Target, a sterol carrier protein from Nocardioides faecalis: MGFKDADEVRHFVGGVFLTGFAHPEIGPRLRDSAVVLRLVFTEPASELVVDMPGGRIGAAEDLPEPTVVMRVKAAFANAYFQGRLNLPLAIARRQIAVEGALGGVLKLAPLSAILVPDYVASLRAERRDDLIVR

Starting binder, a nanobody: QVQLQESGGGLVQPGGSLRLSCAASGLTGRIKAASWYRQAPGKERELVATTTVFFAKPQYADSVKGRFTISRDNAKNTVSLQMNSLKPEDTAVYYCNLWLGSSSYYEQYWGQGTQVTVSS

Predicted starting complex, target first:
Amino acid sequence: MGFKDADEVRHFVGGVFLTGFAHPEIGPRLRDSAVVLRLVFTEPASELVVDMPGGRIGAAEDLPEPTVVMRVKAAFANAYFQGRLNLPLAIARRQIAVEGALGGVLKLAPLSAILVPDYVASLRAERRDDLIVR
Amino acid sequence: QVQLQESGGGLVQPGGSLRLSCAASGLTGRIKAASWYRQAPGKERELVATTTVFFAKPQYADSVKGRFTISRDNAKNTVSLQMNSLKPEDTAVYYCNLWLGSSSYYEQYWGQGTQVTVSS
Repeated sequence: MGFKDADEVRHFVGGVFLTGFAHPEIGPRLRDSAVVLRLVFTEPASELVVDMPGGRIGAAEDLPEPTVVMRVKAAFANAYFQGRLNLPLAIARRQIAVEGALGGVLKLAPLSAILVPDYVASLRAERRDDLIVR
Repeated sequence: QVQLQESGGGLVQPGGSLRLSCAASGLTGRIKAASWYRQAPGKERELVATTTVFFAKPQYADSVKGRFTISRDNAKNTVSLQMNSLKPEDTAVYYCNLWLGSSSYYEQYWGQGTQVTVSS
């Protein structure tokens, strides 16, 4: 069981970053970073750019050149935002392929733990309890 | 064309209350997040209150917790900020901010601001 299409991947994963930008403590840290993250998903194929300094979430053609590209199966991204995937280990296991400035992402990665309950709640609110890991 | 119009600002004595409202028109998608920011003279714009379809409950800056309440009326596309127990430190221009979701991405829009002045 997984995300049904590209739009659903962008909806839930984009929703995490939107929640981060709108968060009183996380938002400033995202905006103060120099990270422009391109996420390229498979199974299903999908893609999203997060412009941290600009506070924008959207398509690659509308946003600045990425400082880092991460390629990952959608299921692994789902597990990550539930706190069930260790980022450095996932990279070492080739579950996530990275090109570019990884250091900026690693500096921001601990902030995702704060949003785990909100991400899980969003899955439940949209009746996608089947995506909850374990 | 997306337009956000704030209202409800004004002059109030310390301890008083105001209710800000933000009316949205020309929406190109559904409201996914609504926030109020404020900017005092010579200071950076700061997040005051926010609610998203993704949070279980609204979030507030520490300086306003217990005094301010954000709410949404999705049928009327309005967002409100109830401000109670106002202090001189709350004096600022207050801005409405919306995140709209369409099929592929999220876009953010700002209102023009409404002045709130708290003075004796």

The site spans the target's helical face around His11, Leu18 and Ala22, a strand around Ile57, and a neighbouring helix bearing Asp118. Numbering is sequential along each chain, without an antibody numbering scheme, and every substitution is in the binder. All structures and binding effects here come from computation rather than experiment.

## Trial 1

What does p.Lys32Leu/p.Thr52Tyr do, given that Lys32 grazes target His11 and Leu18, and Thr52 rests against Leu18?

Prediction: The modelled interaction gets much weaker, and no reliable pose emerges. Tyrosine may crowd the helix, but either substitution could be responsible.

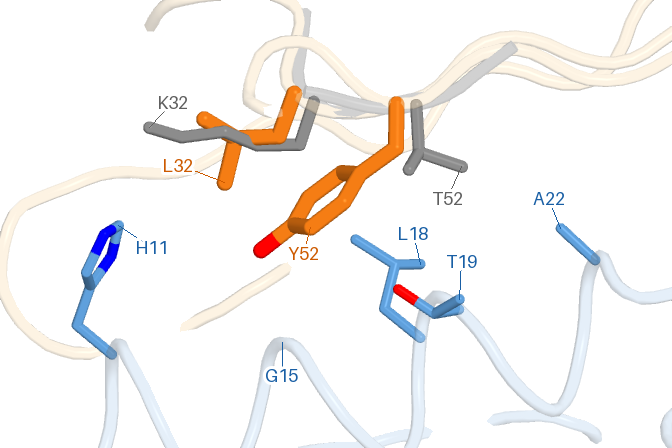
p.Lys32Leu/p.Thr52Tyr near target His11, Leu18 and Ala22, with old side chains gray, new ones orange and target residues blue. The close-ups each come from a single predicted structure, whose polar contacts are dashed; a bond that most other predictions lack is treated as absent in the text.

## Trial 2

Ala33 touches target Leu18, Phe54 lies against His11, Gly15, Leu18 and Ser122, and Ser103 brushes Asp7 and Arg10. How does p.Ala33Val/p.Phe54Leu/p.Ser103His fare?

Prediction: It is expected to hurt badly, leaving the binder's placement uncertain. Losing the broad ring at 54 may contribute.

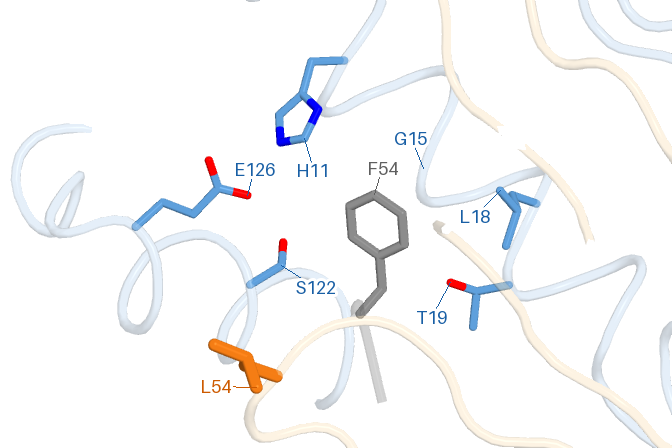
p.Phe54Leu, overlaid on the earlier pose, near target His11, Leu18 and Ser122.

## Trial 3

What follows from p.Ser35Ile/p.Thr52Val/p.Trp99Ala? Ser35 skims target Ala22, Thr52 meets Leu18, and Trp99 covers Leu18, Phe21, Gly55 and Ile57.

Prediction: The modelled interaction weakens sharply, with no dependable pose. Alanine probably leaves the hydrophobic patch between helix and strand uncovered, though it is not tested alone.

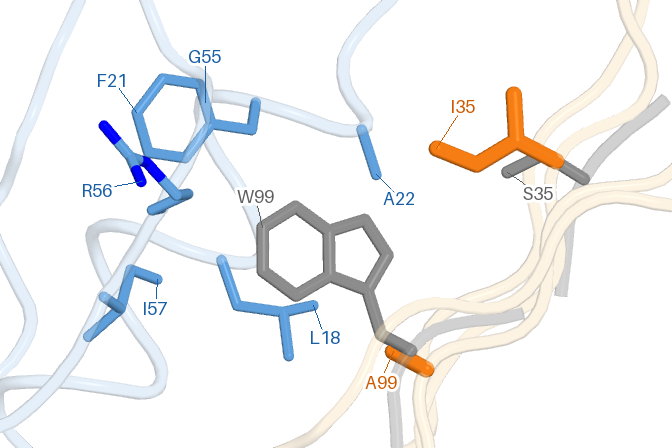
p.Ser35Ile/p.Trp99Ala, overlaid on the earlier pose, near target Leu18, Phe21 and Ile57.

## Trial 4

Phe54 sits over target Gly15 and Leu18, Phe55 contacts Thr19, His23 and Asp118, and Tyr105 lies on Gly58. What about p.Phe54Ser/p.Phe55Tyr/p.Tyr105Asn?

Prediction: This is expected to hurt. Ser54 keeps only target Ser122, Tyr55 just reaches Ala121, and Asn105 hydrogen-bonds to target Asp62. That bond apparently cannot repay the lost packing.

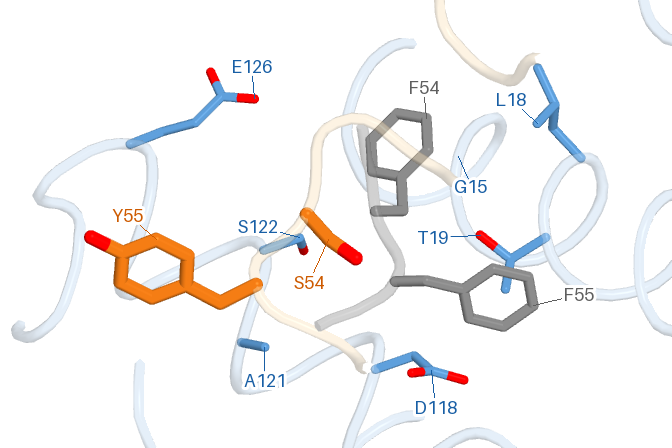
p.Phe54Ser/p.Phe55Tyr near target Leu18, Thr19, Asp118 and Ser122.

## Trial 5

What happens when p.Tyr105Asp alone replaces the ring lying on target Gly58?

Prediction: The modelled interaction becomes far weaker. Asp105 only grazes target Ile57, Gly58 and Ala59, and binder Tyr106 loses contact with Gly15. Glycine exposes flat backbone that likely suits a ring, while target Asp62 may repel the carboxylate.

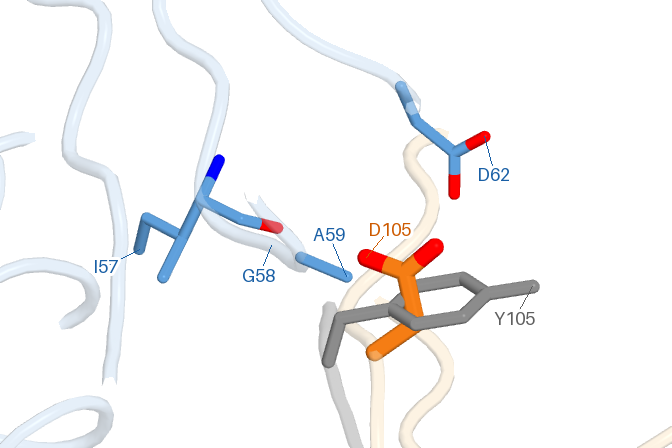
p.Tyr105Asp near target Ile57, Gly58, Ala59 and Asp62.

## Trial 6

Lys32, Ser35 and Ser103 lightly touch target His11 and Leu18, Ala22, and Asp7 and Arg10, respectively. What is the effect of p.Lys32Asn/p.Ser35Asp/p.Ser103Glu?

Prediction: A large loss in binding is expected, and no trustworthy pose results. Those faint contacts explain little, though burying a charge at 35 could be costly.

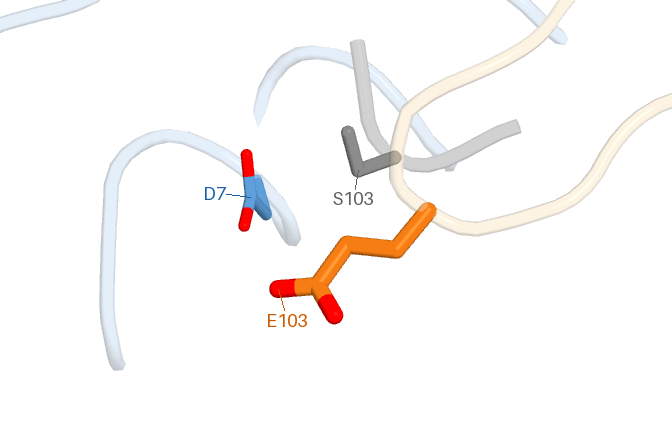
p.Ser103Glu, overlaid on the earlier pose, near target Asp7.

## Trial 7

Ser104 makes glancing contact with target Asp7, Arg10 and Leu48. What does p.Ser104Gly change?

Prediction: The modelled interaction gets stronger, making this the best design so far. Gly104 itself touches little, but binder Ser103 gains a backbone hydrogen bond with target Arg10, while binder Tyr106 loses its bond to His11. Dropping the hydroxyl may let the CDR3 loop settle differently.

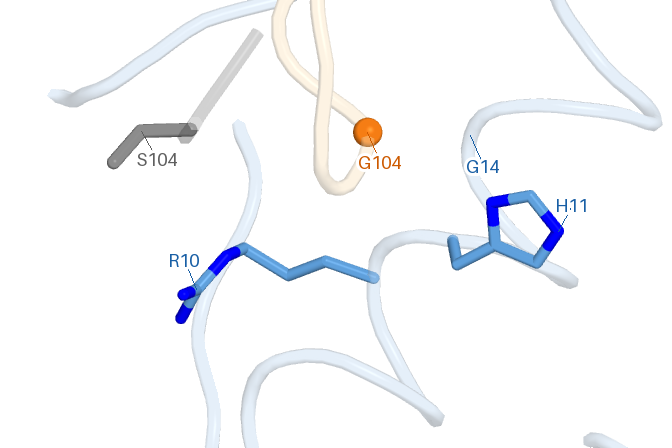
p.Ser104Gly, with the old binder overlaid on the new pose, near target Arg10, His11 and Gly14.

## Trial 8

How does p.Ser35Tyr/p.Phe55Asn/p.Ser103Tyr fare, where Ser35 skims target Ala22, Phe55 contacts Thr19 and Asp118, and Ser103 meets Asp7 and Arg10?

Prediction: It is expected to hurt greatly, with no convincing pose. Position 35 may lack room for a ring, but the causes cannot be separated.

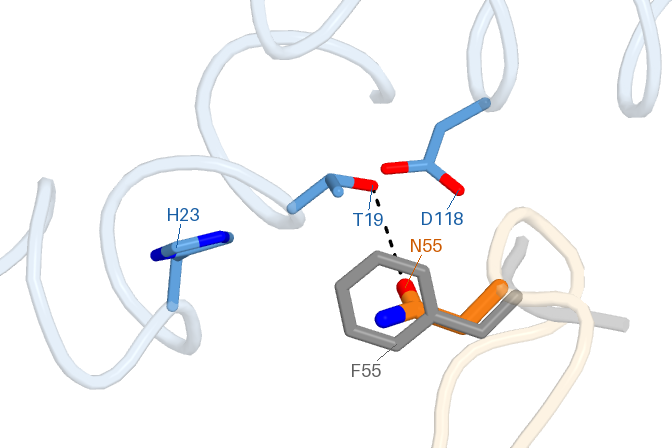
p.Phe55Asn near target Thr19, His23 and Asp118.

## Trial 9

Gly104 brushes target Arg10, Tyr105 contacts Arg10, Leu48, Gly58 and Ala59, and Tyr106 covers Gly14, Leu18 and Ile57. What comes of p.Gly104Ser/p.Tyr105Arg/p.Tyr106Leu?

Prediction: The modelled interaction is much weaker and the pose unresolved. Removing both rings while undoing trial 7 probably strips CDR3 of much of its grip.

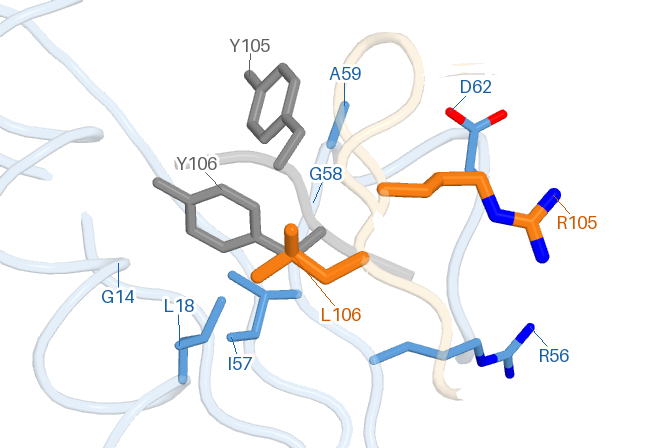
p.Tyr105Arg/p.Tyr106Leu near target Gly14, Leu18, Ile57 and Gly58.

## Trial 10

Gly101 has no lasting target contact, while Ser103 touches target Asp7 and bonds to Arg10 through backbone. What does p.Gly101Glu/p.Ser103Gly do?

Prediction: The pair is expected to help and is carried forward. Glu101 lies against target His11 and hydrogen-bonds to it, Gly103 keeps the Arg10 bond, and binder Tyr106 gains bonds to the backbone of His11 and Gly15. Carboxylates pair well with histidine, a plausible but unisolated contribution.

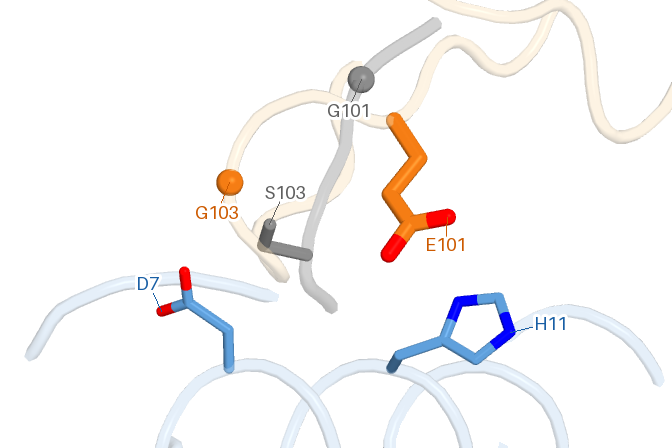
p.Gly101Glu/p.Ser103Gly near target Asp7 and His11.

## Trial 11

What about p.Thr52Leu/p.Phe55Lys/p.Tyr105Trp? Thr52 now grazes target Leu18 and Ala22, Phe55 contacts Thr19, His23 and Asp118, and Tyr105 spans Arg10, Leu48, Gly58 and Ala59.

Prediction: The modelled interaction strengthens, and all three are kept. Lys55 forms a salt bridge with target Asp118, Trp105 covers Arg10, Gly58 and Ala59, and Leu52 touches little. Binder Lys32 also gains a salt bridge with Glu126. Charge pairing with this acidic helix may explain the gain, though credit cannot be divided.

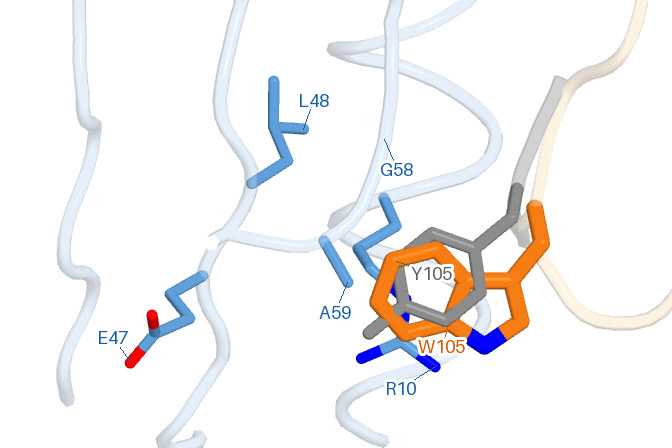
p.Tyr105Trp near target Arg10, Gly58 and Ala59.

## Trial 12

Lys32 contacts target Leu18 and Glu126, Thr50 hydrogen-bonds to Ala22's backbone, and Glu101 bonds to His11. What follows from p.Lys32Arg/p.Thr50Tyr/p.Glu101Leu?

Prediction: These are expected to hurt severely. Arg32 keeps the salt bridge and adds a bond to target His11, but Tyr50 and Leu101 touch their partners without hydrogen bonding. Those lost bonds, or tyrosine's bulk, may be responsible.

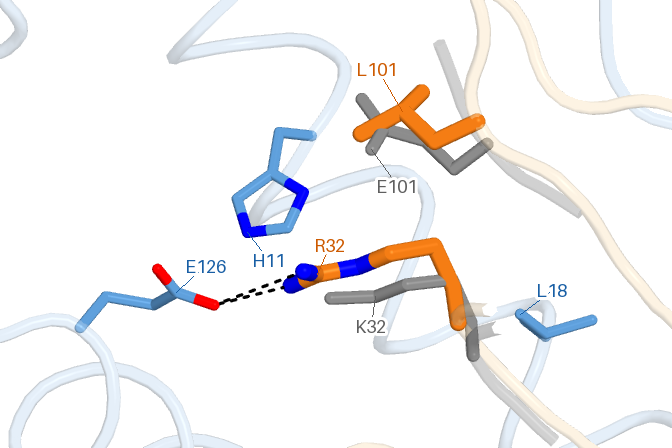
p.Lys32Arg/p.Glu101Leu near target His11, Leu18 and Glu126.

## Trial 13

Tyr106 contacts target His11, Gly14, Gly15, Leu18 and Ile57, hydrogen-bonding to the backbone of His11 and Gly15. What does p.Tyr106Val do?

Prediction: The modelled interaction weakens drastically. The pose shifts, and Val106 makes only a backbone hydrogen bond with target Ile57. Valine seems too short to fill the hollow over the helix's glycines, and it has no hydroxyl.

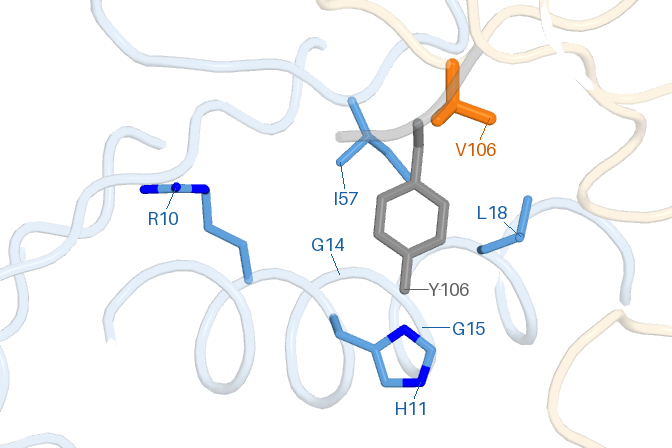
p.Tyr106Val near target His11, Gly14, Gly15, Leu18 and Ile57.

## Trial 14

Gly104 lightly touches target Asp7, Arg10 and His11. How does p.Gly104Ala compare?

Prediction: Little change is expected, and the best design so far stands. Ala104 rests against target Asp7, while binder Tyr106 loses its Gly15 bond. A methyl group apparently fits without net benefit.

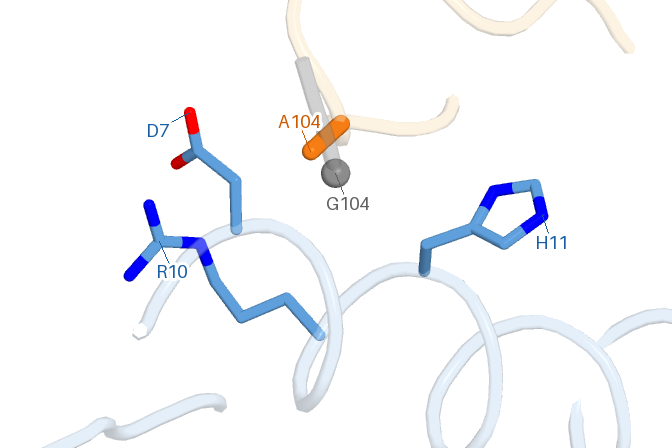
p.Gly104Ala near target Asp7, Arg10 and His11.

## Trial 15

Arg30 forms a salt bridge with target Glu126, Gly103 bonds to Arg10, and Trp105 covers Arg10, Gly58 and Ala59. What comes of p.Arg30Ser/p.Gly103Ser/p.Trp105Tyr?

Prediction: The modelled interaction stays about level, and nothing is adopted. Tyr105 still meets target Arg10 and Ala59, but Ser103 makes only faint contact and Ser30 none that lasts. Binder Lys32 also loses Glu126, suggesting those salt bridges are dispensable.

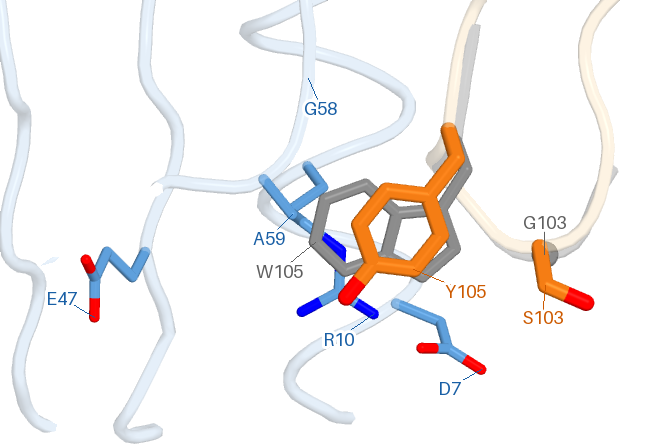
p.Gly103Ser/p.Trp105Tyr near target Asp7, Arg10, Gly58 and Ala59.

## Trial 16

What does p.Gly103Tyr do, where glycine makes a backbone hydrogen bond with target Arg10?

Prediction: It is expected neither to help nor to hurt, so glycine stays. Tyr103 keeps the bond, which presumably needs no particular side chain.

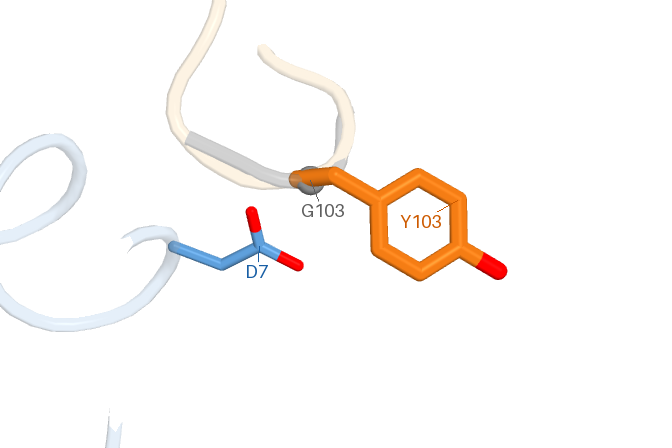
p.Gly103Tyr near target Asp7.

## Trial 17

How does p.Gly103His fare at that same backbone contact with target Arg10?

Prediction: The modelled interaction is essentially unchanged, and glycine is retained. His103 preserves the bond and adds no contact, so its ring probably contributes little.

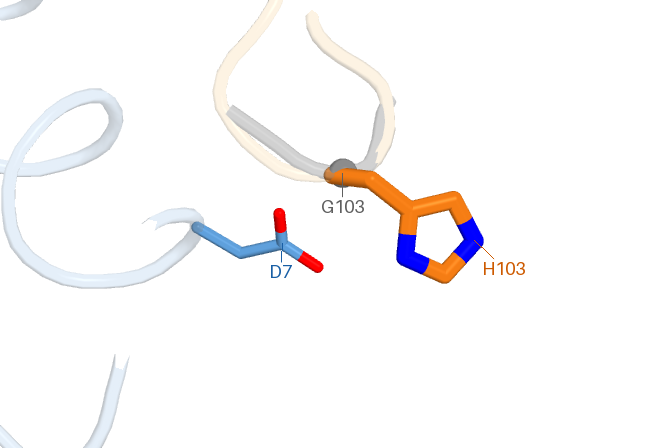
p.Gly103His near target Asp7.

## What the target wants

The best design overall comes from trial 11 and is predicted to bind far more strongly than the start, with a confidently modelled interface. It carries p.Thr52Leu/p.Phe55Lys/p.Gly101Glu/p.Ser103Gly/p.Ser104Gly/p.Tyr105Trp.

Final binder: QVQLQESGGGLVQPGGSLRLSCAASGLTGRIKAASWYRQAPGKERELVATTLVFKAKPQYADSVKGRFTISRDNAKNTVSLQMNSLKPEDTAVYYCNLWLESGGWYEQYWGQGTQVTVSS

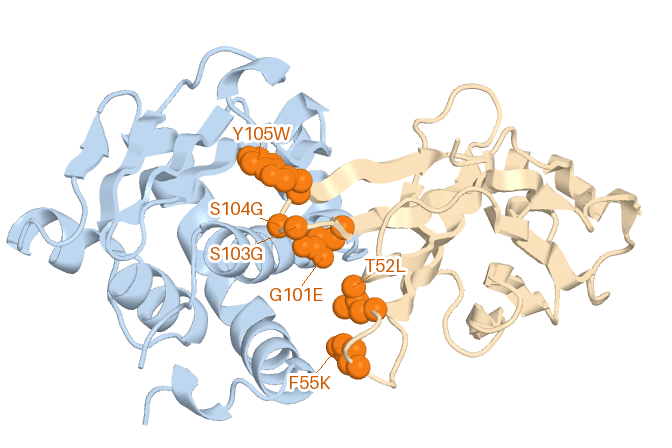
The final complex, with target pale blue, binder pale orange and side chains that differ from the start as orange spheres.

The predictions favor aromatic side chains in CDR3. The clearest cases are binder Tyr106, over target Gly14, Gly15 and Leu18, and tryptophan or tyrosine at 105, against target Arg10 and Ala59. Binder position 104 does best with glycine or alanine, while 103 works through its backbone and tolerates variety.

With less certainty, because these positions change only in combination, the predictions favor keeping binder Trp99 on target Leu18, Phe21 and Ile57, and binder Phe54 beside target Ser122. They also support matched polar partners: binder Glu101 for target His11, Lys55 for Asp118, and Thr50 for Ala22's backbone.

They argue against aspartate at binder position 105 and valine at 106, and more tentatively against replacing binder Ser35, since every combination that does so loses its pose.